An arginine on a helix stood out at this site on the AhpC/TSA family protein from Alistipes, with residues from both CDR1 and CDR3 of the starting nanobody gathered around it. All the structures and outcomes here were computed: a structure prediction model scored each interface, and nothing was assayed.

Target sequence: MKKVLLIWLLAAGFASAGATAQNIALGERVPELKIQTWLDNRQPEPAPTTYIEFFHSTNPACKTSLERLKEITGKSGTKLRVIVVTKEDPAKIAPLLRPYLSERISVGLNAEKSFTAFGVSYLPFGVLTDAKNRTLWMGNSLQINEKLIEQSTR

Starting nanobody: QVQLVESGGGLVQAGGSLRLSCAASGFTDKILDIYWYRQAPGKEREWVAAILIIINLIRYADSVKGRFTISRDNAKNTVYLQMNSLKPEDTAVYYCNVQTRSPSGTVEQYWGQGTQVTVSA

Structure prediction before any mutation:
């Protein structure tokens, strides 16, 4: 089913047509995040689901997305962790991202290779994974919410 | 009460050197980052050098790499900026900036009043 179109093709779920990360597909393992340096040495804690958020400070919608993700992780009963990845200079980005750090939100620095490996072509872009790093959802992070996360993780 | 006091600025000829100091006092919260910024007349303030303490990372703006060195003396609670091979383009007010985290997790920023550096041709 090759071109059902470039974008949609999975037994487990339905990927958004706006997601152009050609290196990942629903149900498949995502590329390994090879993050060696975490902002303030706050490494991600294990969680049943992970949302990987690709961030750049020059896009105002990325800040809006982070504020939404902070709300989502703050709600009682959520078993979600968020990993924000950035490729900007750590000295420039640390003051901007530090307010979002929490027990549920970590920031991976120097992540240029992750942007390439995921084929990121627009922002804000994110990928929801299960505990085995299989893709449950991907797309524009402004569309993610608690209900969609629950539906994707059943 | 938290204070940051810069000193060591002045007038110097191009090619000369200065060492700026930032004396910190009254900090009870965990210090996360230490920055030097500068602002020339009519221009936006720009980052010059940083120490990200927790991850032990020192970074410089491209315009000063190889000429400026940031360092700290924990015993004196002081941060330094050694500025060598100064150029007229380095003329600015230099500010130190410190970011902290309170026990509750709140992030705060603190600024000194600045010290003037003037580099004559």
């Amino acid at each position: 089913m090759k071109k059902v179109l470039l974008i949609w093709l999975l037994a487990a779920g339905f990927a958004s047509a706006g997601a152009t990360a050609q290196n990942i597909a629903l149900g498949e393992r995502v590329p390994e995040l090879k993050i060696q340096t975490w902002l303030d040495n706050r490494q991600p804690e294990p969680a049943p689901t992970t949302y990987i958020e690709f961030f750049h400070s020059t896009n105002p919608a990325c800040k809006t997305s982070l504020e939404r993700l902070k709300e989502i992780t703050g709600k009682s009963g959520t078993k979600l962790r968020v990993i924000v990845v950035t490729k900007e200079d750590p000295a420039k980005i640390a003051p901007l991202l530090r307010p979002y750090l929490s027990e549920r939100i970590s920031v991976g620095l120097n992540a240029e290779k992750s942007f390439t490996a995921f084929g990121v072509s627009y922002l804000p872009f994110g990928v929801l994974t299960d505990a085995k790093n299989r893709t449950l959802w991907m797309g524009n992070s402004l569309q993610i919410n608690e209900k969609l996360i629950e539906q994707s993780t059943r | 009460q938290v204070q940051l006091v810069e000193s060591g600025g002045g007038l110097v000829q191009a090619g000369g050197s200065l060492r700026l100091s930032c004396a910190a006092s009254g900090f009870t919260d965990k210090i996360l980052d230490i920055y030097w910024y500068r602002q020339a007349p009519g221009k936006e303030r720009e980052w010059v050098a940083a120490i990200l303490i927790i991850i032990n990372l020192i970074r410089y703006a491209d315009s000063v790499k190889g000429r400026f060195t940031i360092s700290r003396d924990n015993a004196k609670n002081t941060v330094y900026l050694q500025m060598n091979s100064l150029k007229p383009e380095d003329t600015a007010v230099y500010y130190c900036n410190v970011q902290t985290r309170s026990p509750s997790g709140t992030v705060e920023q603190y600024w000194g009043q600045g010290t003037q550096v003037t580099v004559s041709a």

Numbering runs sequentially along each chain, without an antibody scheme. The arginine was target R98, on a helical stretch that also presented the nonpolar P90, A91, A94, P95 and P99. Target loops supplied D89 just before the helix, along with T37, D40, N41 and R42. Each mutation was made on the incumbent, the best design up to that point.

Trial 1, R101→W in CDR3, ranked lower than the starting design. The binder's arginine had formed a salt bridge with target D40 while sitting near the positive charges of target R42 and R98. Tryptophan removed that repulsion and lay against R42, but this apparently did not repay the lost bridge.

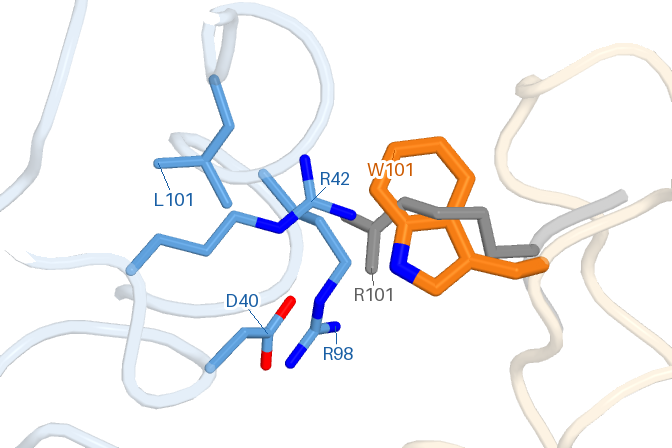
R101→W near target D40, R42 and R98, with the old side chain in gray, the new one in orange and target residues in blue. Each close-up shows one of several predicted models, with close polar atoms joined by dashes; the description keeps to bonds found in a majority of the models.

In trial 2, I54→D in CDR2 improved the modelled interface and became the incumbent. Isoleucine had touched target D40 and N41, with a backbone hydrogen bond to N41. Aspartate kept only the D40 contact, bringing two negative charges together. Elsewhere, binder I55 picked up target N41, binder D33 was no longer close to target D40, and framework W47 lost touch with target K92. A local rearrangement may have helped, but the contacts do not clearly explain the gain.

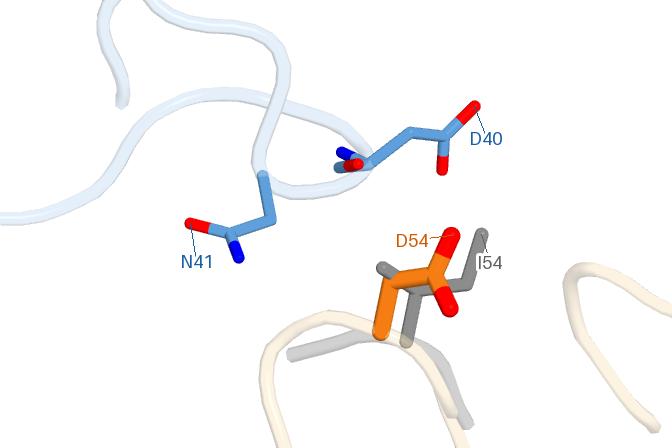
I54→D beside target D40 and N41.

Y35→D in CDR1, trial 3, was far inferior by the score. Tyrosine had covered target A91 and P95 and hydrogen-bonded to the A91 backbone, whereas aspartate made no stable contact. It was probably too short to reach the helix, and its charge was a poor match for that nonpolar surface.

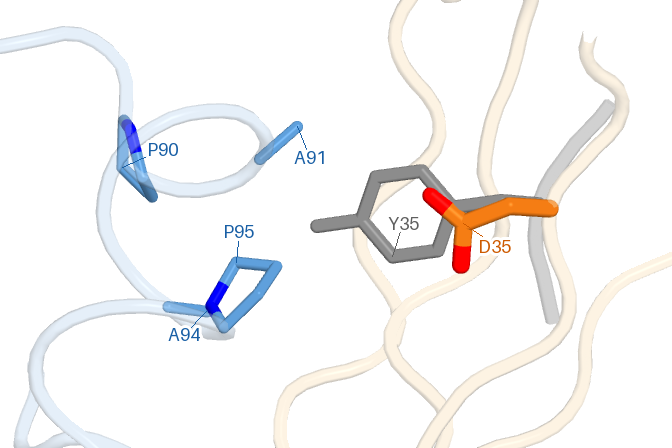
Y35→D facing target P90, A91, A94 and P95.

Trial 4 made D33→S in CDR1, which ranked higher and was carried forward with D54. A salt bridge to target R98 became a hydrogen bond to the same residue. Giving up a charge pair can look like a loss, but a carboxylate is costly to strip of water. Serine may have engaged the arginine at a lower cost while taking less room.

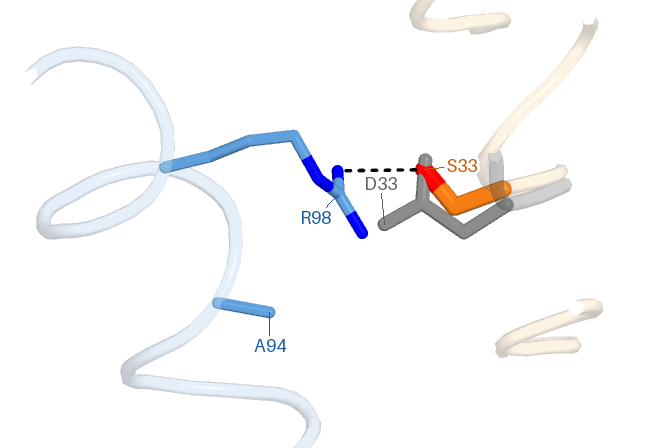
D33→S with target A94 and R98.

With L52→Y in CDR2, trial 5, the design was expected to be a much weaker binder. Leucine had rested on target P90 and A94, and the tyrosine variant could not be placed on the target with confidence. From this trial alone, either the larger ring or its hydroxyl could have been responsible.

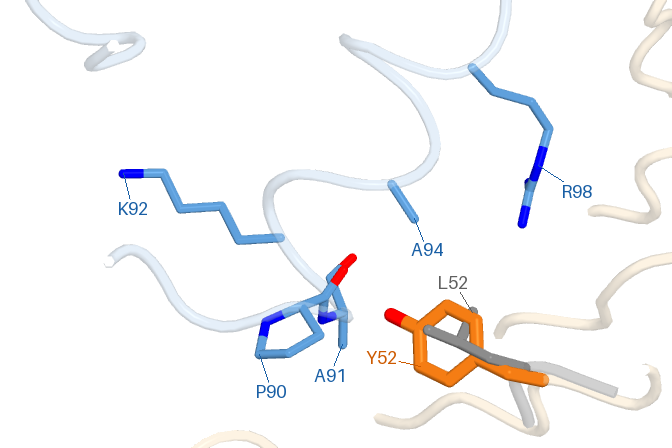
L52→Y laid onto the earlier design's pose, near target P90, A91 and A94.

The modelled interface deteriorated with R59→L in CDR2, trial 6. Arginine had paired with target D89 and leaned on A91. Leucine touched target P90 and A91 but could not form the salt bridge, and binder I55 lost a contact with target D40. The added nonpolar contact seems to have been too little compensation.

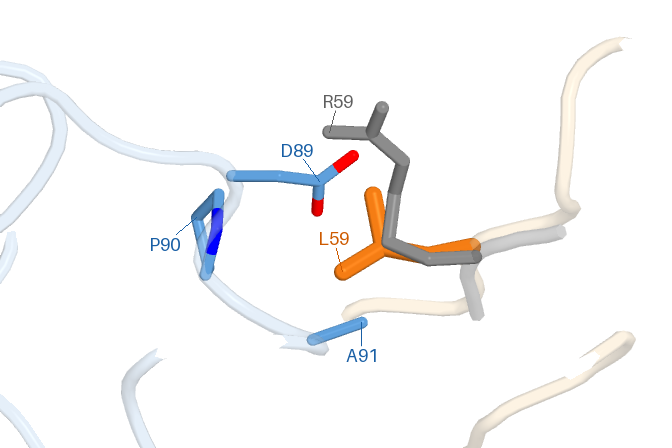
R59→L next to target D89, P90 and A91.

Trial 7, D54→N, ranked lower than the incumbent. Asparagine lay against target D40 just as aspartate had, and binder L32 gained a contact with D40 too. Since the two side chains are nearly the same shape, the result suggests a preference for the carboxylate, although the contacts offer no reason for one beside an acidic target residue.

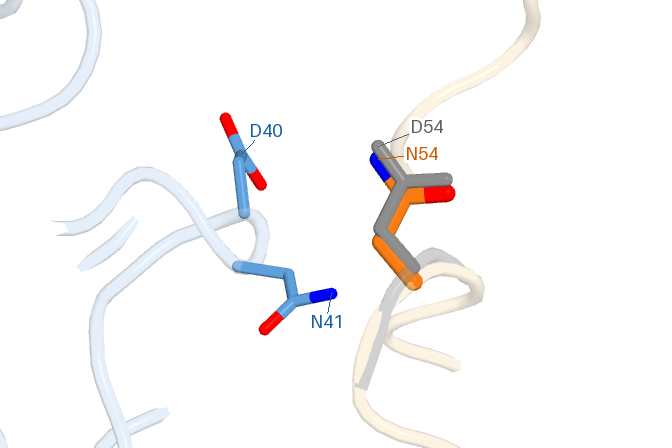
D54→N alongside target D40 and N41.

Trial 8 introduced L52→N, and the design ranked far lower. Where leucine had sat on target P90 and A94, asparagine left the model without a reliable binding arrangement. Asparagine is about as large as leucine, so polarity looked a likelier common cause than bulk for this result and the tyrosine one.

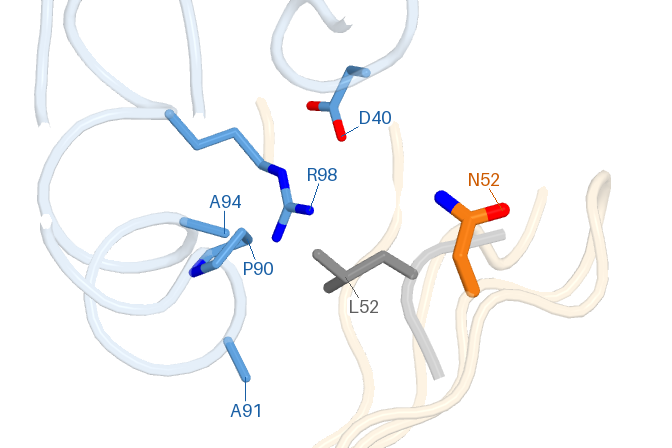
L52→N overlaid on the earlier design's pose, with target P90, A91 and A94.

I55→F in CDR2, trial 9, came out far inferior by the score. Isoleucine had fitted against target T37, D40 and N41, but with phenylalanine the nanobody's placement became uncertain. Both residues are hydrophobic, so this target loop may accommodate a compact, branched side chain more easily than a broad ring.

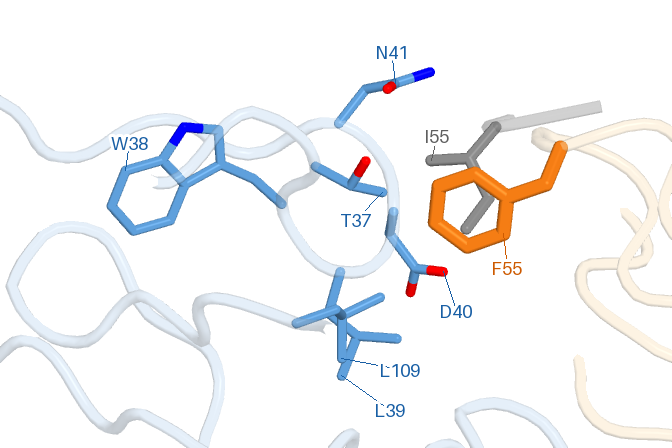
I55→F by the target loop containing T37, D40 and N41.

In trial 10, Y35→K made the modelled interface deteriorate sharply. No dependable complex emerged to show what replaced tyrosine's contacts with target A91 and P95. Lysine has the reach that aspartate lacked, but neither has a flat ring, and both bring a charge to a nonpolar patch. Together they suggested that the position favored tyrosine's combination of packing and an uncharged hydrogen bond donor.

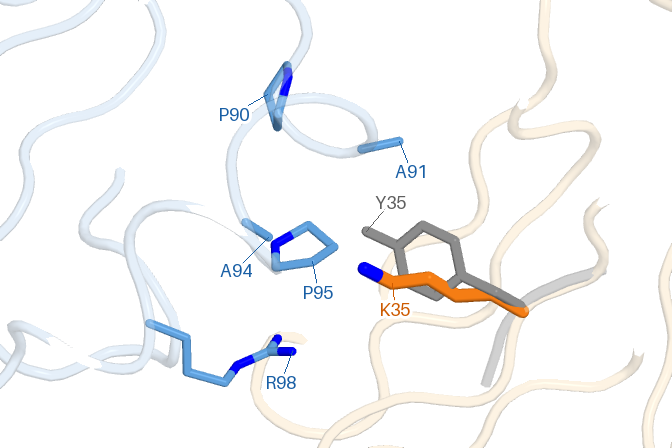
Y35→K placed on the earlier design's pose, opposite target A91, A94 and P95.

Trial 11, R59→Y, ranked about level with the incumbent, so arginine stayed. Tyrosine traded the salt bridge with target D89 for contact with P90 while still touching A91. Binder I55 lost target D40, and binder L57 lost target P90. Leucine at position 59 had reached the same two residues and fared worse, so the broader ring may have made up for the missing charge pair where a smaller side chain could not.

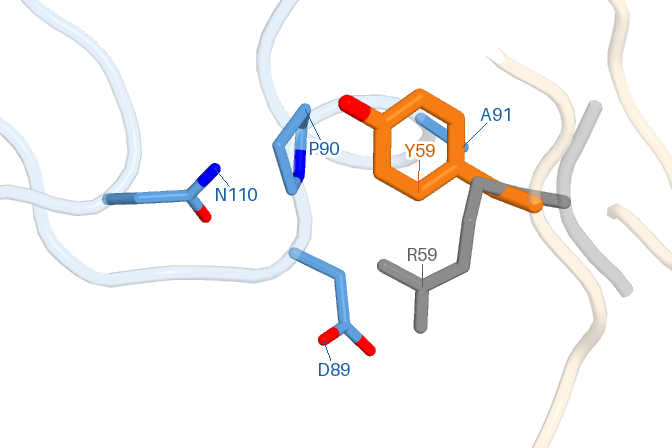
R59→Y among target D89, P90 and A91.

S33→Q, in trial 12, gave a design expected to be a far weaker binder. Serine had hydrogen-bonded to target R98, and although glutamine can make such bonds too, the model could not settle on a complex. The longer side chain may have crowded the arginine.

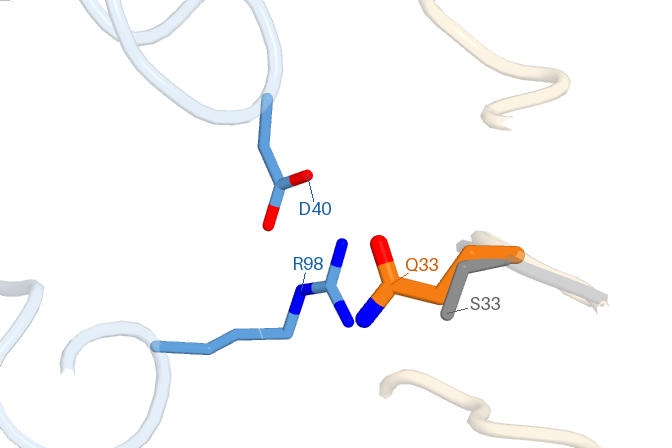
S33→Q superimposed on the earlier design's pose, near target D40 and R98.

Trial 13 tested S33→N, which also ranked far lower. Asparagine retained the hydrogen bond to target R98, so the contacts do not account for the drop. Limited space would fit all four residues seen here, with serine fitting best, the amides fitting poorly and aspartate partly offsetting its size through a salt bridge.

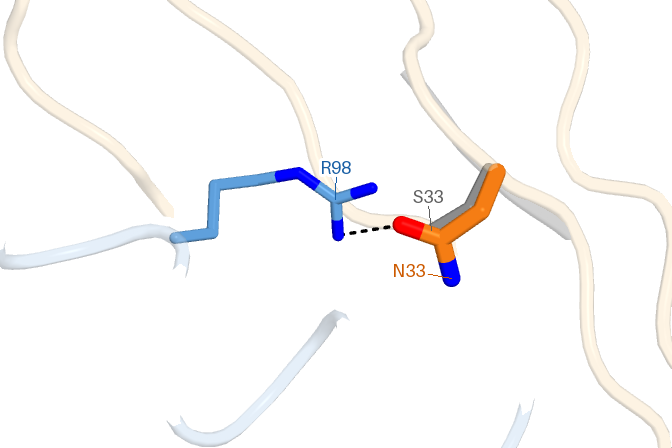
S33→N beside target R98.

L52→F, trial 14, left the ranking essentially unchanged, and leucine was retained. Phenylalanine kept target P90 and A94 and added A91, while target D40 gained a contact with binder L32 and lost one with binder I55. There was evidently room for a ring. Because phenylalanine differs from tyrosine only by a hydroxyl, this supported the inference that polar groups were unwelcome at position 52.

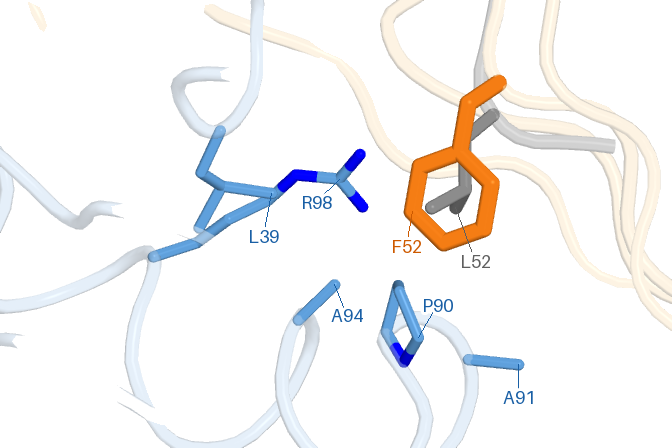
L52→F against target P90, A91 and A94.

Trial 15, V107→F in CDR3, was superior by the score and became the incumbent. Valine had reached only target R98, whereas phenylalanine spanned P95, R98 and P99. Binder L52 also gained target A91 and binder R101 gained target L101, though binder I55 lost target D40. Proline rings and arginine side chains are both good partners for an aromatic face, so the wider coverage of the helix plausibly explains the gain.

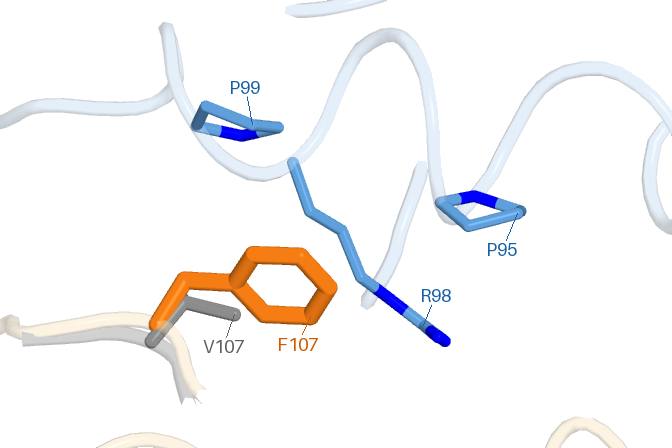
V107→F with target P95, R98 and P99.

In trial 16, R101→A ranked lower. In the incumbent, this arginine bridged to target D40, hydrogen-bonded to the backbone of target R98 and touched target L101. Alanine only grazed target R42. As with tryptophan, relief from the nearby positive charge of R42 appeared to be worth less than the interactions given up.

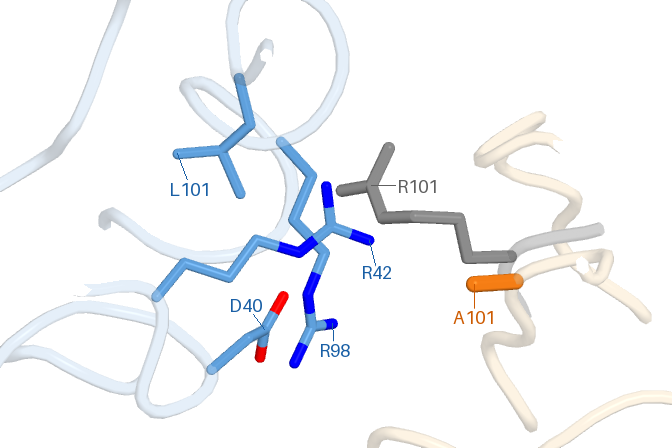
R101→A amid target D40, R42, R98 and L101.

F107→Q, trial 17, was inferior by the score. Glutamine still lay along target R98 and added a hydrogen bond to its backbone, but it lost both prolines. Binder R101 also lost its bond to that backbone and its contact with target L101, and binder W47 lost target K92. Like valine, glutamine touched only the arginine, which again pointed to the value of covering the prolines.

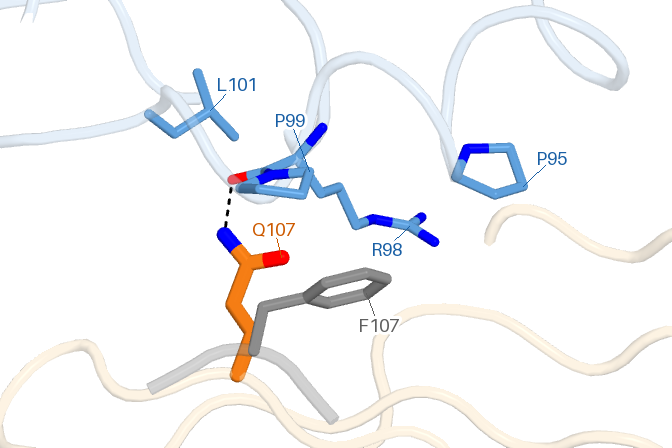
F107→Q near target P95, R98, P99 and L101.

The best design overall was the one from trial 15, carrying D33→S + I54→D + V107→F. It ranked far higher than the starting nanobody, and its interface was predicted with confidence.

Final nanobody: QVQLVESGGGLVQAGGSLRLSCAASGFTDKILSIYWYRQAPGKEREWVAAILIDINLIRYADSVKGRFTISRDNAKNTVYLQMNSLKPEDTAVYYCNVQTRSPSGTFEQYWGQGTQVTVSA

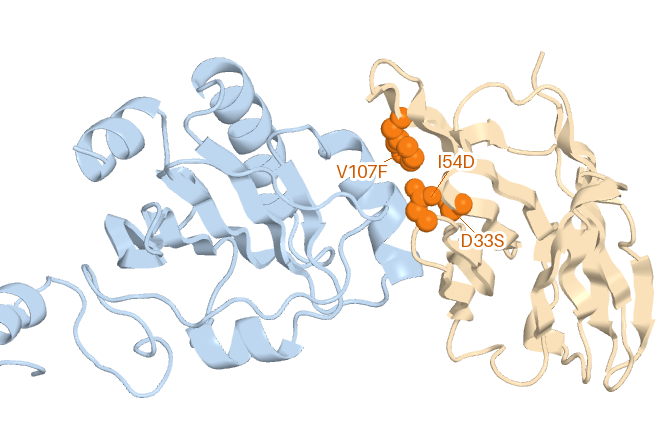
The whole final complex, with the target in pale blue, the binder in pale orange and the side chains of D33→S + I54→D + V107→F as orange spheres.

Taken together, the predictions favored a binder that surrounded target R98 and covered the nonpolar face of its helix. Around the arginine, that meant a small hydrogen-bonding serine at binder position 33 and an aromatic ring at 107 reaching target P95 and P99. Binder L32 and Q99 also contacted R98 but were never varied. Along the helix, the predictions favored tyrosine at 35, bonded to the target A91 backbone, and a wholly nonpolar leucine or phenylalanine at 52. Facing the target's loops, they favored aspartate at 54, isoleucine at 55, arginine or tyrosine at 59, and arginine at 101 to pair with target D40.

The changes most worth avoiding, by these predictions, were amides at binder position 33, a charge of either sign at 35, polar groups at 52 and phenylalanine at 55. Smaller but clear penalties came with asparagine at 54, leucine at 59, glutamine at 107, and tryptophan or alanine in place of the arginine at 101.